Biochemist: A loop tyrosine, just beyond a pair of prolines, marks this site on chicken prolyl 3-hydroxylase 1 (P3H1). Our binder is an antibody Fv.

The target sequence is: SHLVCRTAIDEKQEGRSDNSHEVHVDNCILNAEALVCVKEPPAYTFRDYSAILYLNGDFEGGAFYFTELDAKTQTAEVQPQCGRAVGFSSGSENPHGVKAVTKGQRCAIALWFTL

The starting heavy chain (HC) and light chain (LC) are: VH: QVQLQQSGPRLVRPSQTLSLTCAISGDSVSSNSAAWSWIRQSPSRGLEWLGRTYYRSKWYNDYAVSVKSRITVNPDTSRNQFTLQLNSVTPEDTALYYCTTDYPEYWGFDYWGQGTLVTVSS VL: QSALTQPASVSGSPGQSITISCTGTSSDVGGYNYVSWYQQHPDKAPKVLLYYVSNRPSGVSSRFSGSKSGNTASLTISGLQAEDQADYHCSSYTSSSTYVFGGGTKLTVL

This is the structural model for those sequences.
Amino acid sequence: SHLVCRTAIDEKQEGRSDNSHEVHVDNCILNAEALVCVKEPPAYTFRDYSAILYLNGDFEGGAFYFTELDAKTQTAEVQPQCGRAVGFSSGSENPHGVKAVTKGQRCAIALWFTL
Amino acid sequence: QVQLQQSGPRLVRPSQTLSLTCAISGDSVSSNSAAWSWIRQSPSRGLEWLGRTYYRSKWYNDYAVSVKSRITVNPDTSRNQFTLQLNSVTPEDTALYYCTTDYPEYWGFDYWGQGTLVTVSS
Amino acid sequence: QSALTQPASVSGSPGQSITISCTGTSSDVGGYNYVSWYQQHPDKAPKVLLYYVSNRPSGVSSRFSGSKSGNTASLTISGLQAEDQADYHCSSYTSSSTYVFGGGTKLTVL
Repeated sequence: SHLVCRTAIDEKQEGRSDNSHEVHVDNCILNAEALVCVKEPPAYTFRDYSAILYLNGDFEGGAFYFTELDAKTQTAEVQPQCGRAVGFSSGSENPHGVKAVTKGQRCAIALWFTL
Repeated sequence: QVQLQQSGPRLVRPSQTLSLTCAISGDSVSSNSAAWSWIRQSPSRGLEWLGRTYYRSKWYNDYAVSVKSRITVNPDTSRNQFTLQLNSVTPEDTALYYCTTDYPEYWGFDYWGQGTLVTVSS
Repeated sequence: QSALTQPASVSGSPGQSITISCTGTSSDVGGYNYVSWYQQHPDKAPKVLLYYVSNRPSGVSSRFSGSKSGNTASLTISGLQAEDQADYHCSSYTSSSTYVFGGGTKLTVL
């Protein structure tokens, strides 16, 4: 498991909206320009399933979202809510990221499973 | 908390082999979550990643193209260390050498040794 | 493999924001999100500020932020302080399974 907290950046002064985590895949190395995800070391190829558990919901932004392999075309979004869990397979079918936290602090636990 | 402690000679003659050792505490050189890198820094070339070793069911190495023909990075599991060997050195290899961790969880090079300034001269 | 291009120097006054660029190619910065930024004070080892474009390790001030567009990554320091005066280096993973660094940027605080 892994505790991840991200506070809002001082971007309000400059209108910033940097993602809290850029799009990635949990068990392979994504090259979004070439539309491939290489499942080889040093990637954590042994991860089969992933989960995110939200620890709070008193923040703005910070949505968890899925994309196509291009890391741009959003296919789904999960709004944060205290106690909400998001489970998904760790492979190239589920590129994902976390949008900017614009107010407050987002905290979640990341979990990985090997079958 | 990972700590990296470097050792090795600070003066090497041209054409000889530069050899440095990095001792690891707080993790294992055979950890399936880490990789172990060497990086050097000189005024003329800045920071240069040289190569790494890591264990994922077997041992792997990756080396920078500029040094690939001369470099070896080896683990030593019994001493929990990893080494840099750079053959056929020239004065261009004079630099401050660092060992570092490289965690594929996207941490970059987050733990660094204290640095060893190696001078290559006659 | 290609070196990443950073400005040689940047400067700013206390309290201002500055941005340092790091430009590569589609084979490194453009293709991968394995982009990191390091702060280095004189006579010290580099210290990671950001990894995976925008992630801050525990203990790194939220004044440091990162982004990427195309082949260019950016480090922004807001609320500039005297202690921010240092060298800043970017790095990226490459399609050859290696890493490359930028040339470094010297930041001067008024």

How do they meet?

Structural biologist: Every structure and outcome here is a computational prediction, with nothing measured. Numbering runs sequentially along each chain, without an antibody scheme. The HC loops gather around that tyrosine, target Tyr44, and target Pro41 and Pro42. The LC covers target Ile29, His21 and Glu22, reaching Arg6 and Arg16.

Biochemist: What happens with LC Tyr52Glu and LC Asn55Glu?

Structural biologist: This candidate outperforms the start in silico and becomes the working design. In CDR-L2, LC Tyr52 rested against target His21 and His24, whereas the glutamate only grazes target Glu22. LC Glu55 retains the asparagine's packing and hydrogen bond with target His21. These contacts don't explain the gain, and neither edit can take sole credit.

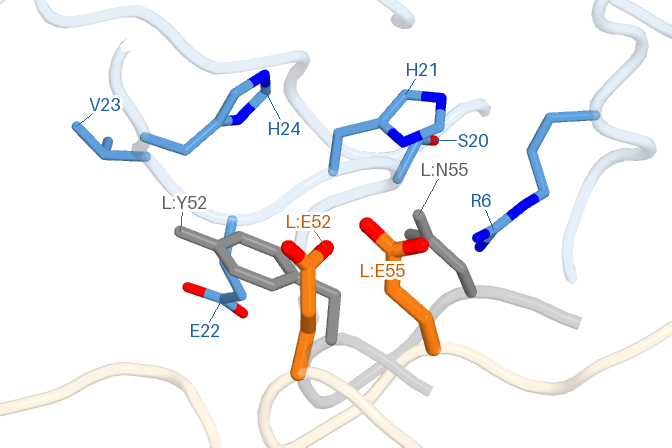
LC Asn55Glu and Tyr52Glu, with old side chains gray and new ones orange, near target His21, Glu22 and His24 in blue. The close-ups each come from a single predicted structure, whose polar contacts are dashed; the description keeps to bonds found in a majority of the models.

Biochemist: How about LC Ser26Arg with LC Glu55Asn?

Structural biologist: It ties in silico, so the working design stays. In CDR-L1, LC Arg26 turns a glancing contact with target Glu33 into a salt bridge, while LC Asn55 loses the hydrogen bond to target His21. The effects may cancel, or both may be small.

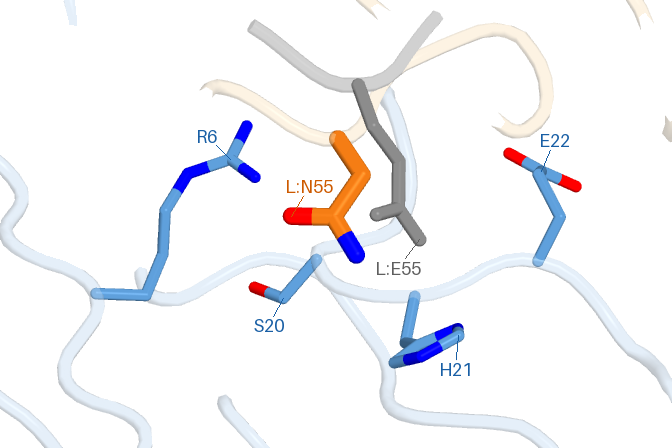
LC Glu55Asn beside target Arg6, Ser20, His21 and Glu22.

Biochemist: And LC Gly31Ser with LC Glu55Asn?

Structural biologist: The prediction is about level, and neither is kept. LC Ser31 preserves the backbone hydrogen bond with target Ala32 and adds a bond to target Asn31. LC Asn55 bonds to target His21 but no longer packs against it.

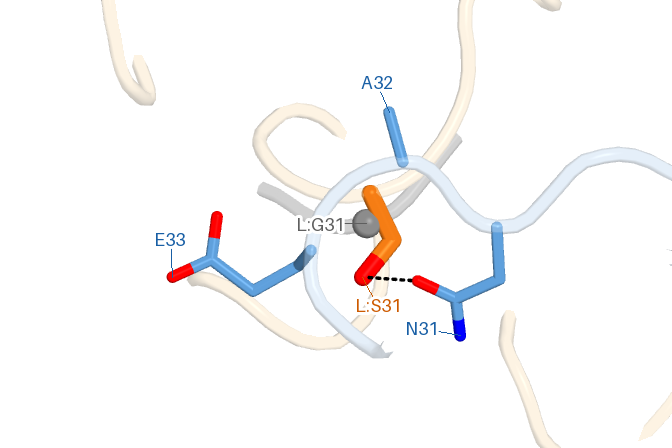
LC Gly31Ser beside target Asn31, Ala32 and Glu33.

Biochemist: What does LC Glu55Tyr do?

Structural biologist: It slightly outperforms the working design in silico and is carried forward. The tyrosine lies against target His21 without the glutamate's hydrogen bond. I infer that an aromatic ring suits the histidine well enough to offset that loss.

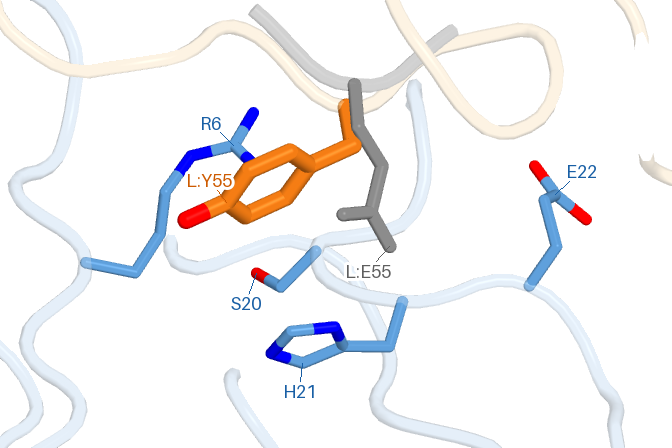
LC Glu55Tyr with target Arg6, Ser20, His21 and Glu22.

Biochemist: What about LC Glu52Arg plus LC Tyr55Asn?

Structural biologist: That pair underperforms in silico and is dropped. LC Arg52 packs and hydrogen-bonds with target His24, which the glutamate only brushed, and LC Asn55 bonds to target His21. Losing the ring, or adding positive charge to a loop near target arginines, may outweigh those new bonds.

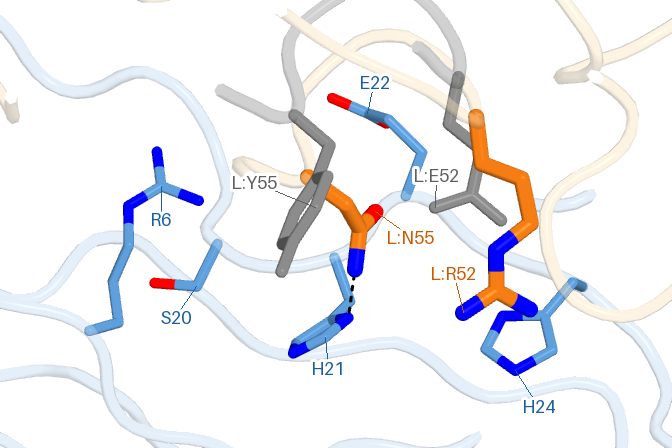
LC Tyr55Asn and Glu52Arg near target Arg6, His21, Glu22 and His24.

Biochemist: How does LC Ser97Lys fare?

Structural biologist: It makes no clear computed difference, so serine stays. This CDR-L3 position had no lasting contact, while lysine reaches target Glu40 and bonds to the backbone of target Pro41. The cost of immobilizing a flexible side chain might absorb the benefit.

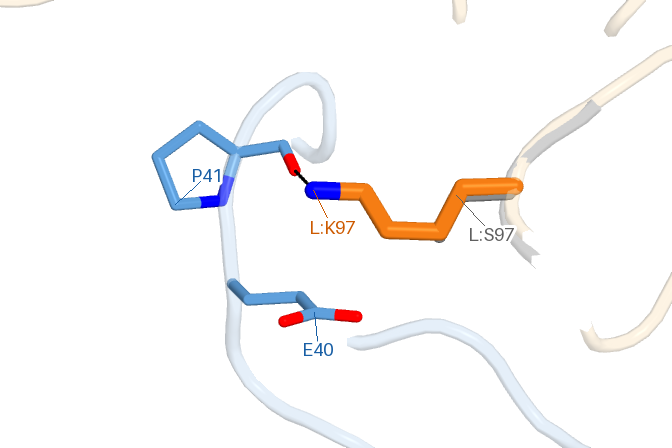
LC Ser97Lys beside target Glu40 and Pro41.

Biochemist: And HC Asp102Glu?

Structural biologist: The candidate matches the working design in silico and isn't adopted. Neither acidic side chain at this CDR-H3 position holds a contact with the target.

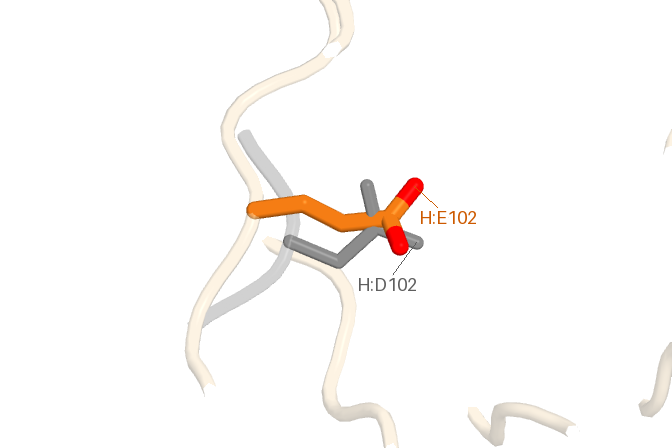
HC Asp102Glu, with no target residue close enough to draw.

Biochemist: What comes of HC Ser33Arg together with LC Ser97Lys?

Structural biologist: Another computed tie, leaving the working design unchanged. In CDR-H1, HC Arg33 keeps the backbone hydrogen bond to target Tyr44, but loses serine's packing there and approaches the like charge of target Arg47. LC Lys97 again reaches target Glu40 and Pro41.

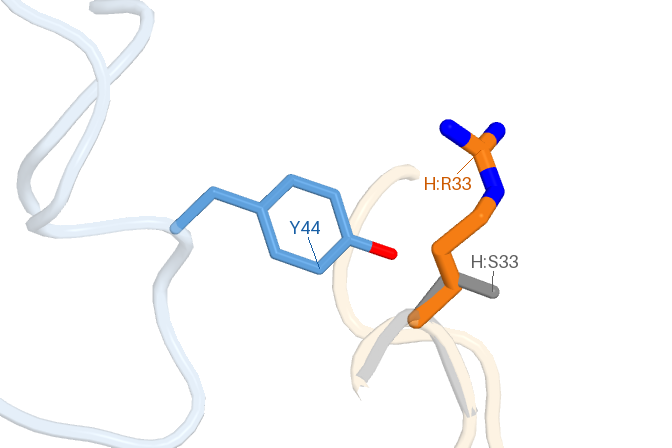
HC Ser33Arg beside target Tyr44.

Biochemist: What about HC Ser33Tyr?

Structural biologist: In silico it outperforms by a small margin and joins the working design. The backbone bond and packing with target Tyr44 persist, and the ring also reaches target Phe46. Covering more of this aromatic patch plausibly accounts for the gain.

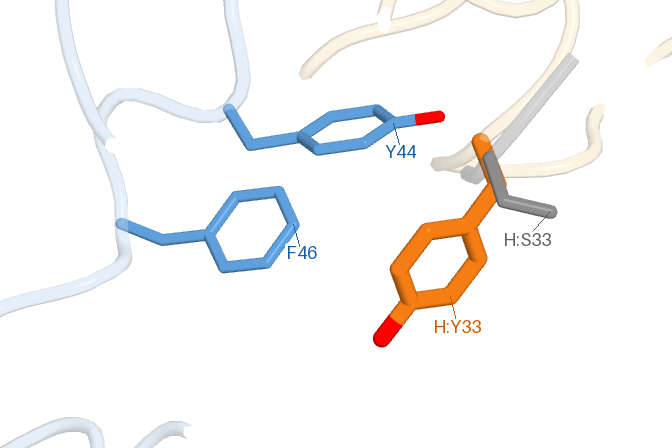
HC Ser33Tyr with target Tyr44 and Phe46.

Biochemist: And HC Tyr33Arg combined with HC Tyr103Trp?

Structural biologist: The combination underperforms in silico, so both tyrosines stay. HC Arg33 holds on to target Tyr44 but gives up Phe46, and HC Trp103 loses a faint touch on target Tyr44. Reduced aromatic packing is a reasonable suspect, though this candidate cannot separate the edits.

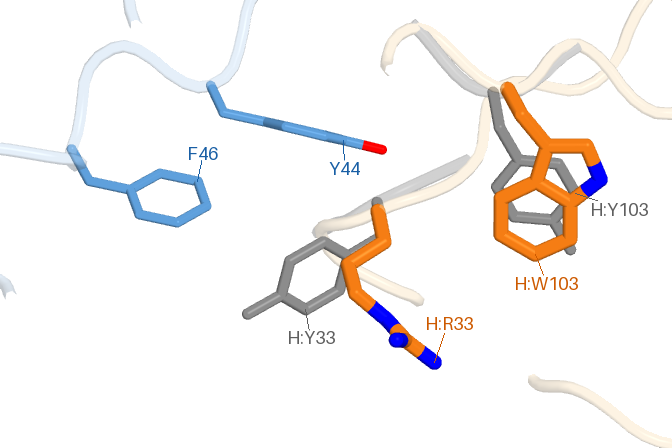
HC Tyr33Arg and Tyr103Trp near target Tyr44 and Phe46.

Biochemist: How does HC Arg56Tyr compare?

Structural biologist: It underperforms the working design in silico and is set aside. Like arginine, this CDR-H2 tyrosine rests on target Pro41 and bonds to the backbone of target Pro42. It even adds packing on that proline, so the local contacts leave the decline unexplained.

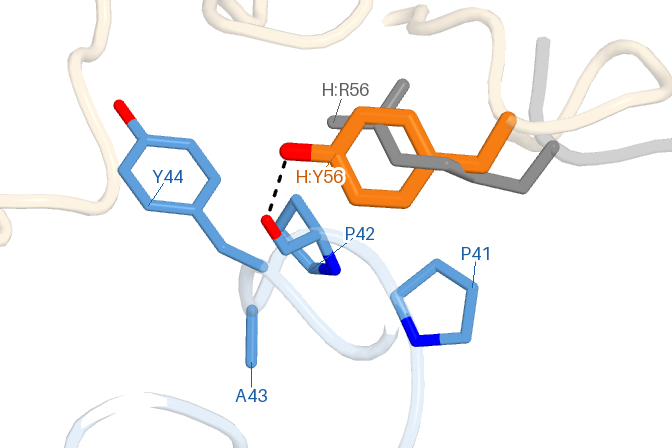
HC Arg56Tyr beside target Pro41, Pro42, Ala43 and Tyr44.

Biochemist: What about HC Tyr33Ser, LC Tyr55Asn and LC Tyr99Trp?

Structural biologist: Together they underperform in silico, and none is kept. HC Ser33 cannot reach target Phe46, LC Asn55 replaces the ring at target His21 with a hydrogen-bonding amide, and LC position 99 has no stable contact either way. Undoing two modestly favorable edits probably contributes.

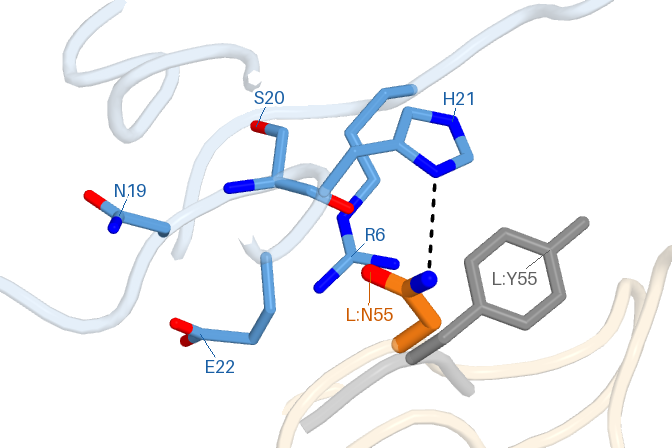
LC Tyr55Asn near target Arg6, Asn19, His21 and Glu22.

Biochemist: What happens with HC Asp102Glu and LC Arg56Glu?

Structural biologist: This candidate slightly outperforms in silico, and both edits enter the working design. LC Arg56 sat near the like charges of target Arg6 and Arg16, whereas glutamate forms a salt bridge with Arg16. HC Glu102 still has no lasting contact and was neutral alone earlier, so the charge reversal is the likelier cause.

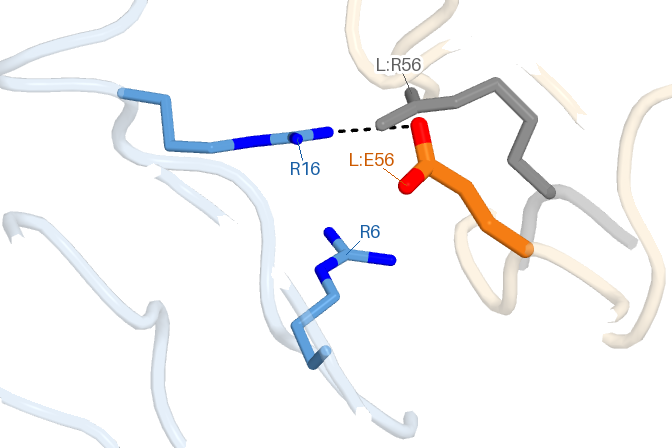
LC Arg56Glu with target Arg6 and Arg16.

Biochemist: And HC Arg56Leu, LC Ser26Lys and LC Tyr55Lys?

Structural biologist: They underperform by a wide margin in silico and are discarded. The antibody docks differently: HC Leu56 meets target Thr45 instead of Pro41 and Pro42, LC Lys55 loses the tyrosine's contacts with target Val4 and His21, and LC Lys26 finds no stable partner. With the whole pose shifted, no single edit can be blamed.

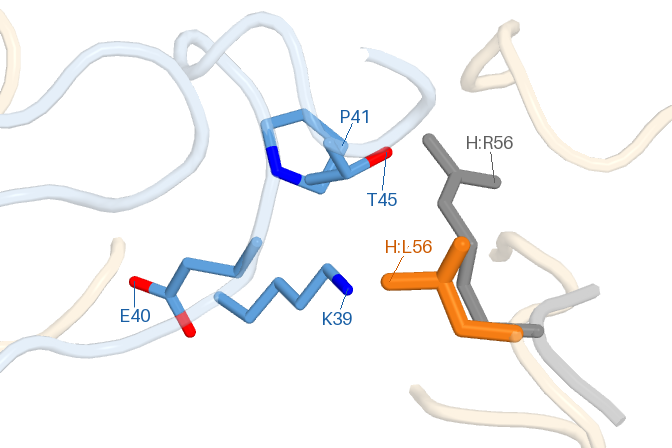
HC Arg56Leu, with the old binder laid onto the new pose, near target Lys39, Glu40, Pro41 and Thr45.

Biochemist: How do HC Thr100Ala, HC Tyr111Ile and LC Val53Thr fare?

Structural biologist: In silico the trio underperforms, so the working design stands. Neither HC position engages the target before or after, while LC Thr53 loses valine's packing on target Glu22. HC Glu105 also loses its backbone bond to target Tyr44, so the HC edits might act indirectly through the shape of CDR-H3.

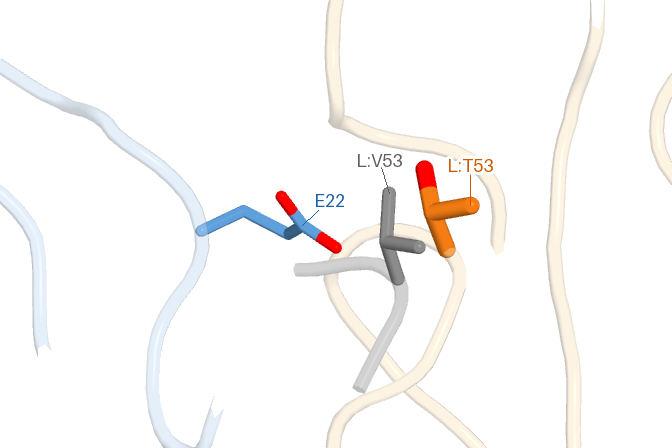
LC Val53Thr beside target Glu22.

Biochemist: What does HC Tyr103Trp do alone?

Structural biologist: It comes out about even in silico and isn't retained. The faint touch on target Tyr44 disappears at little apparent cost. That suggests HC Tyr33Arg was the main liability when the two were paired, although the working design has changed since.

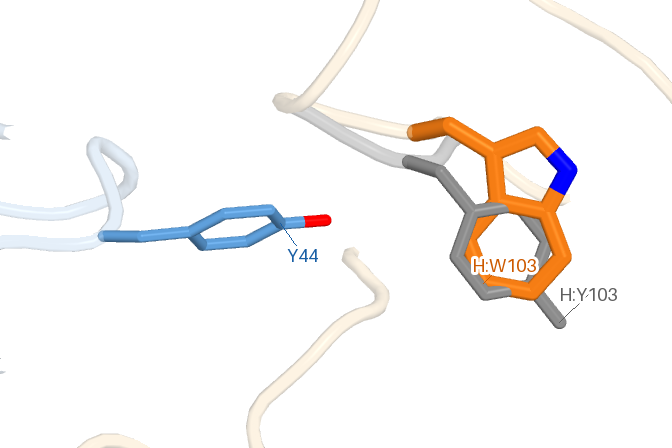
HC Tyr103Trp beside target Tyr44.

Biochemist: Which design is best overall?

Structural biologist: The one carrying HC Ser33Tyr and Asp102Glu with LC Tyr52Glu, Asn55Tyr and Arg56Glu. It far outperforms the start in silico, with moderate confidence in its predicted interface.

Its sequence is: VH: QVQLQQSGPRLVRPSQTLSLTCAISGDSVSSNYAAWSWIRQSPSRGLEWLGRTYYRSKWYNDYAVSVKSRITVNPDTSRNQFTLQLNSVTPEDTALYYCTTEYPEYWGFDYWGQGTLVTVSS VL: QSALTQPASVSGSPGQSITISCTGTSSDVGGYNYVSWYQQHPDKAPKVLLYEVSYEPSGVSSRFSGSKSGNTASLTISGLQAEDQADYHCSSYTSSSTYVFGGGTKLTVL

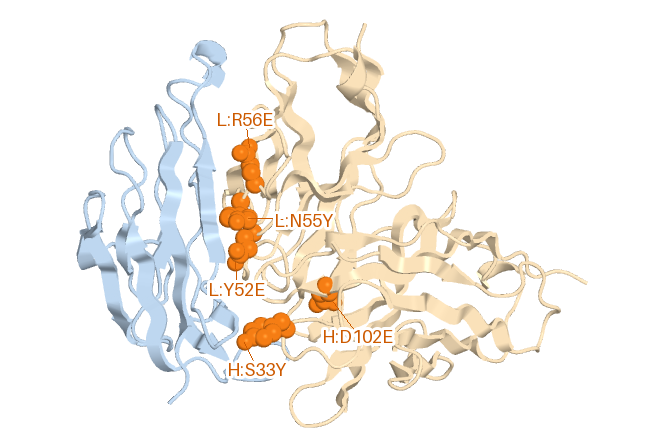
The whole final complex, with the target pale blue, the binder pale orange and side chains that differ from the start as orange spheres.

Biochemist: So what does this target want from a binder?

Structural biologist: The predictions favor rings against its proline and aromatic loop. HC Tyr54, Tyr60, Pro104 and Trp107 cover the target prolines alongside HC Arg52 and Arg56, while HC Glu105 contacts target Tyr44 and pairs with Arg47. LC Tyr32 and Tyr93 cover target Ile29. Most of these were never edited, so their roles rest on modelled contacts.

Among edited positions, the predictions prefer tyrosine at HC 33, spanning target Tyr44 and Phe46, and tyrosine at LC 55, against target His21. They also lean toward an acidic CDR-L2, with LC Glu56 facing target Arg16 and LC Glu52 bonding to target His21, though neither edit was tried alone.

They argue against tyrosine in place of HC Arg56 and, less cleanly, against positive charge in CDR-L2 or changing LC Val53 together with the base of CDR-H3. Extra polar contacts from LC 26, 31 or 97 bring no clear predicted gain in these candidates, so a new hydrogen bond or salt bridge is not enough reason to keep an edit.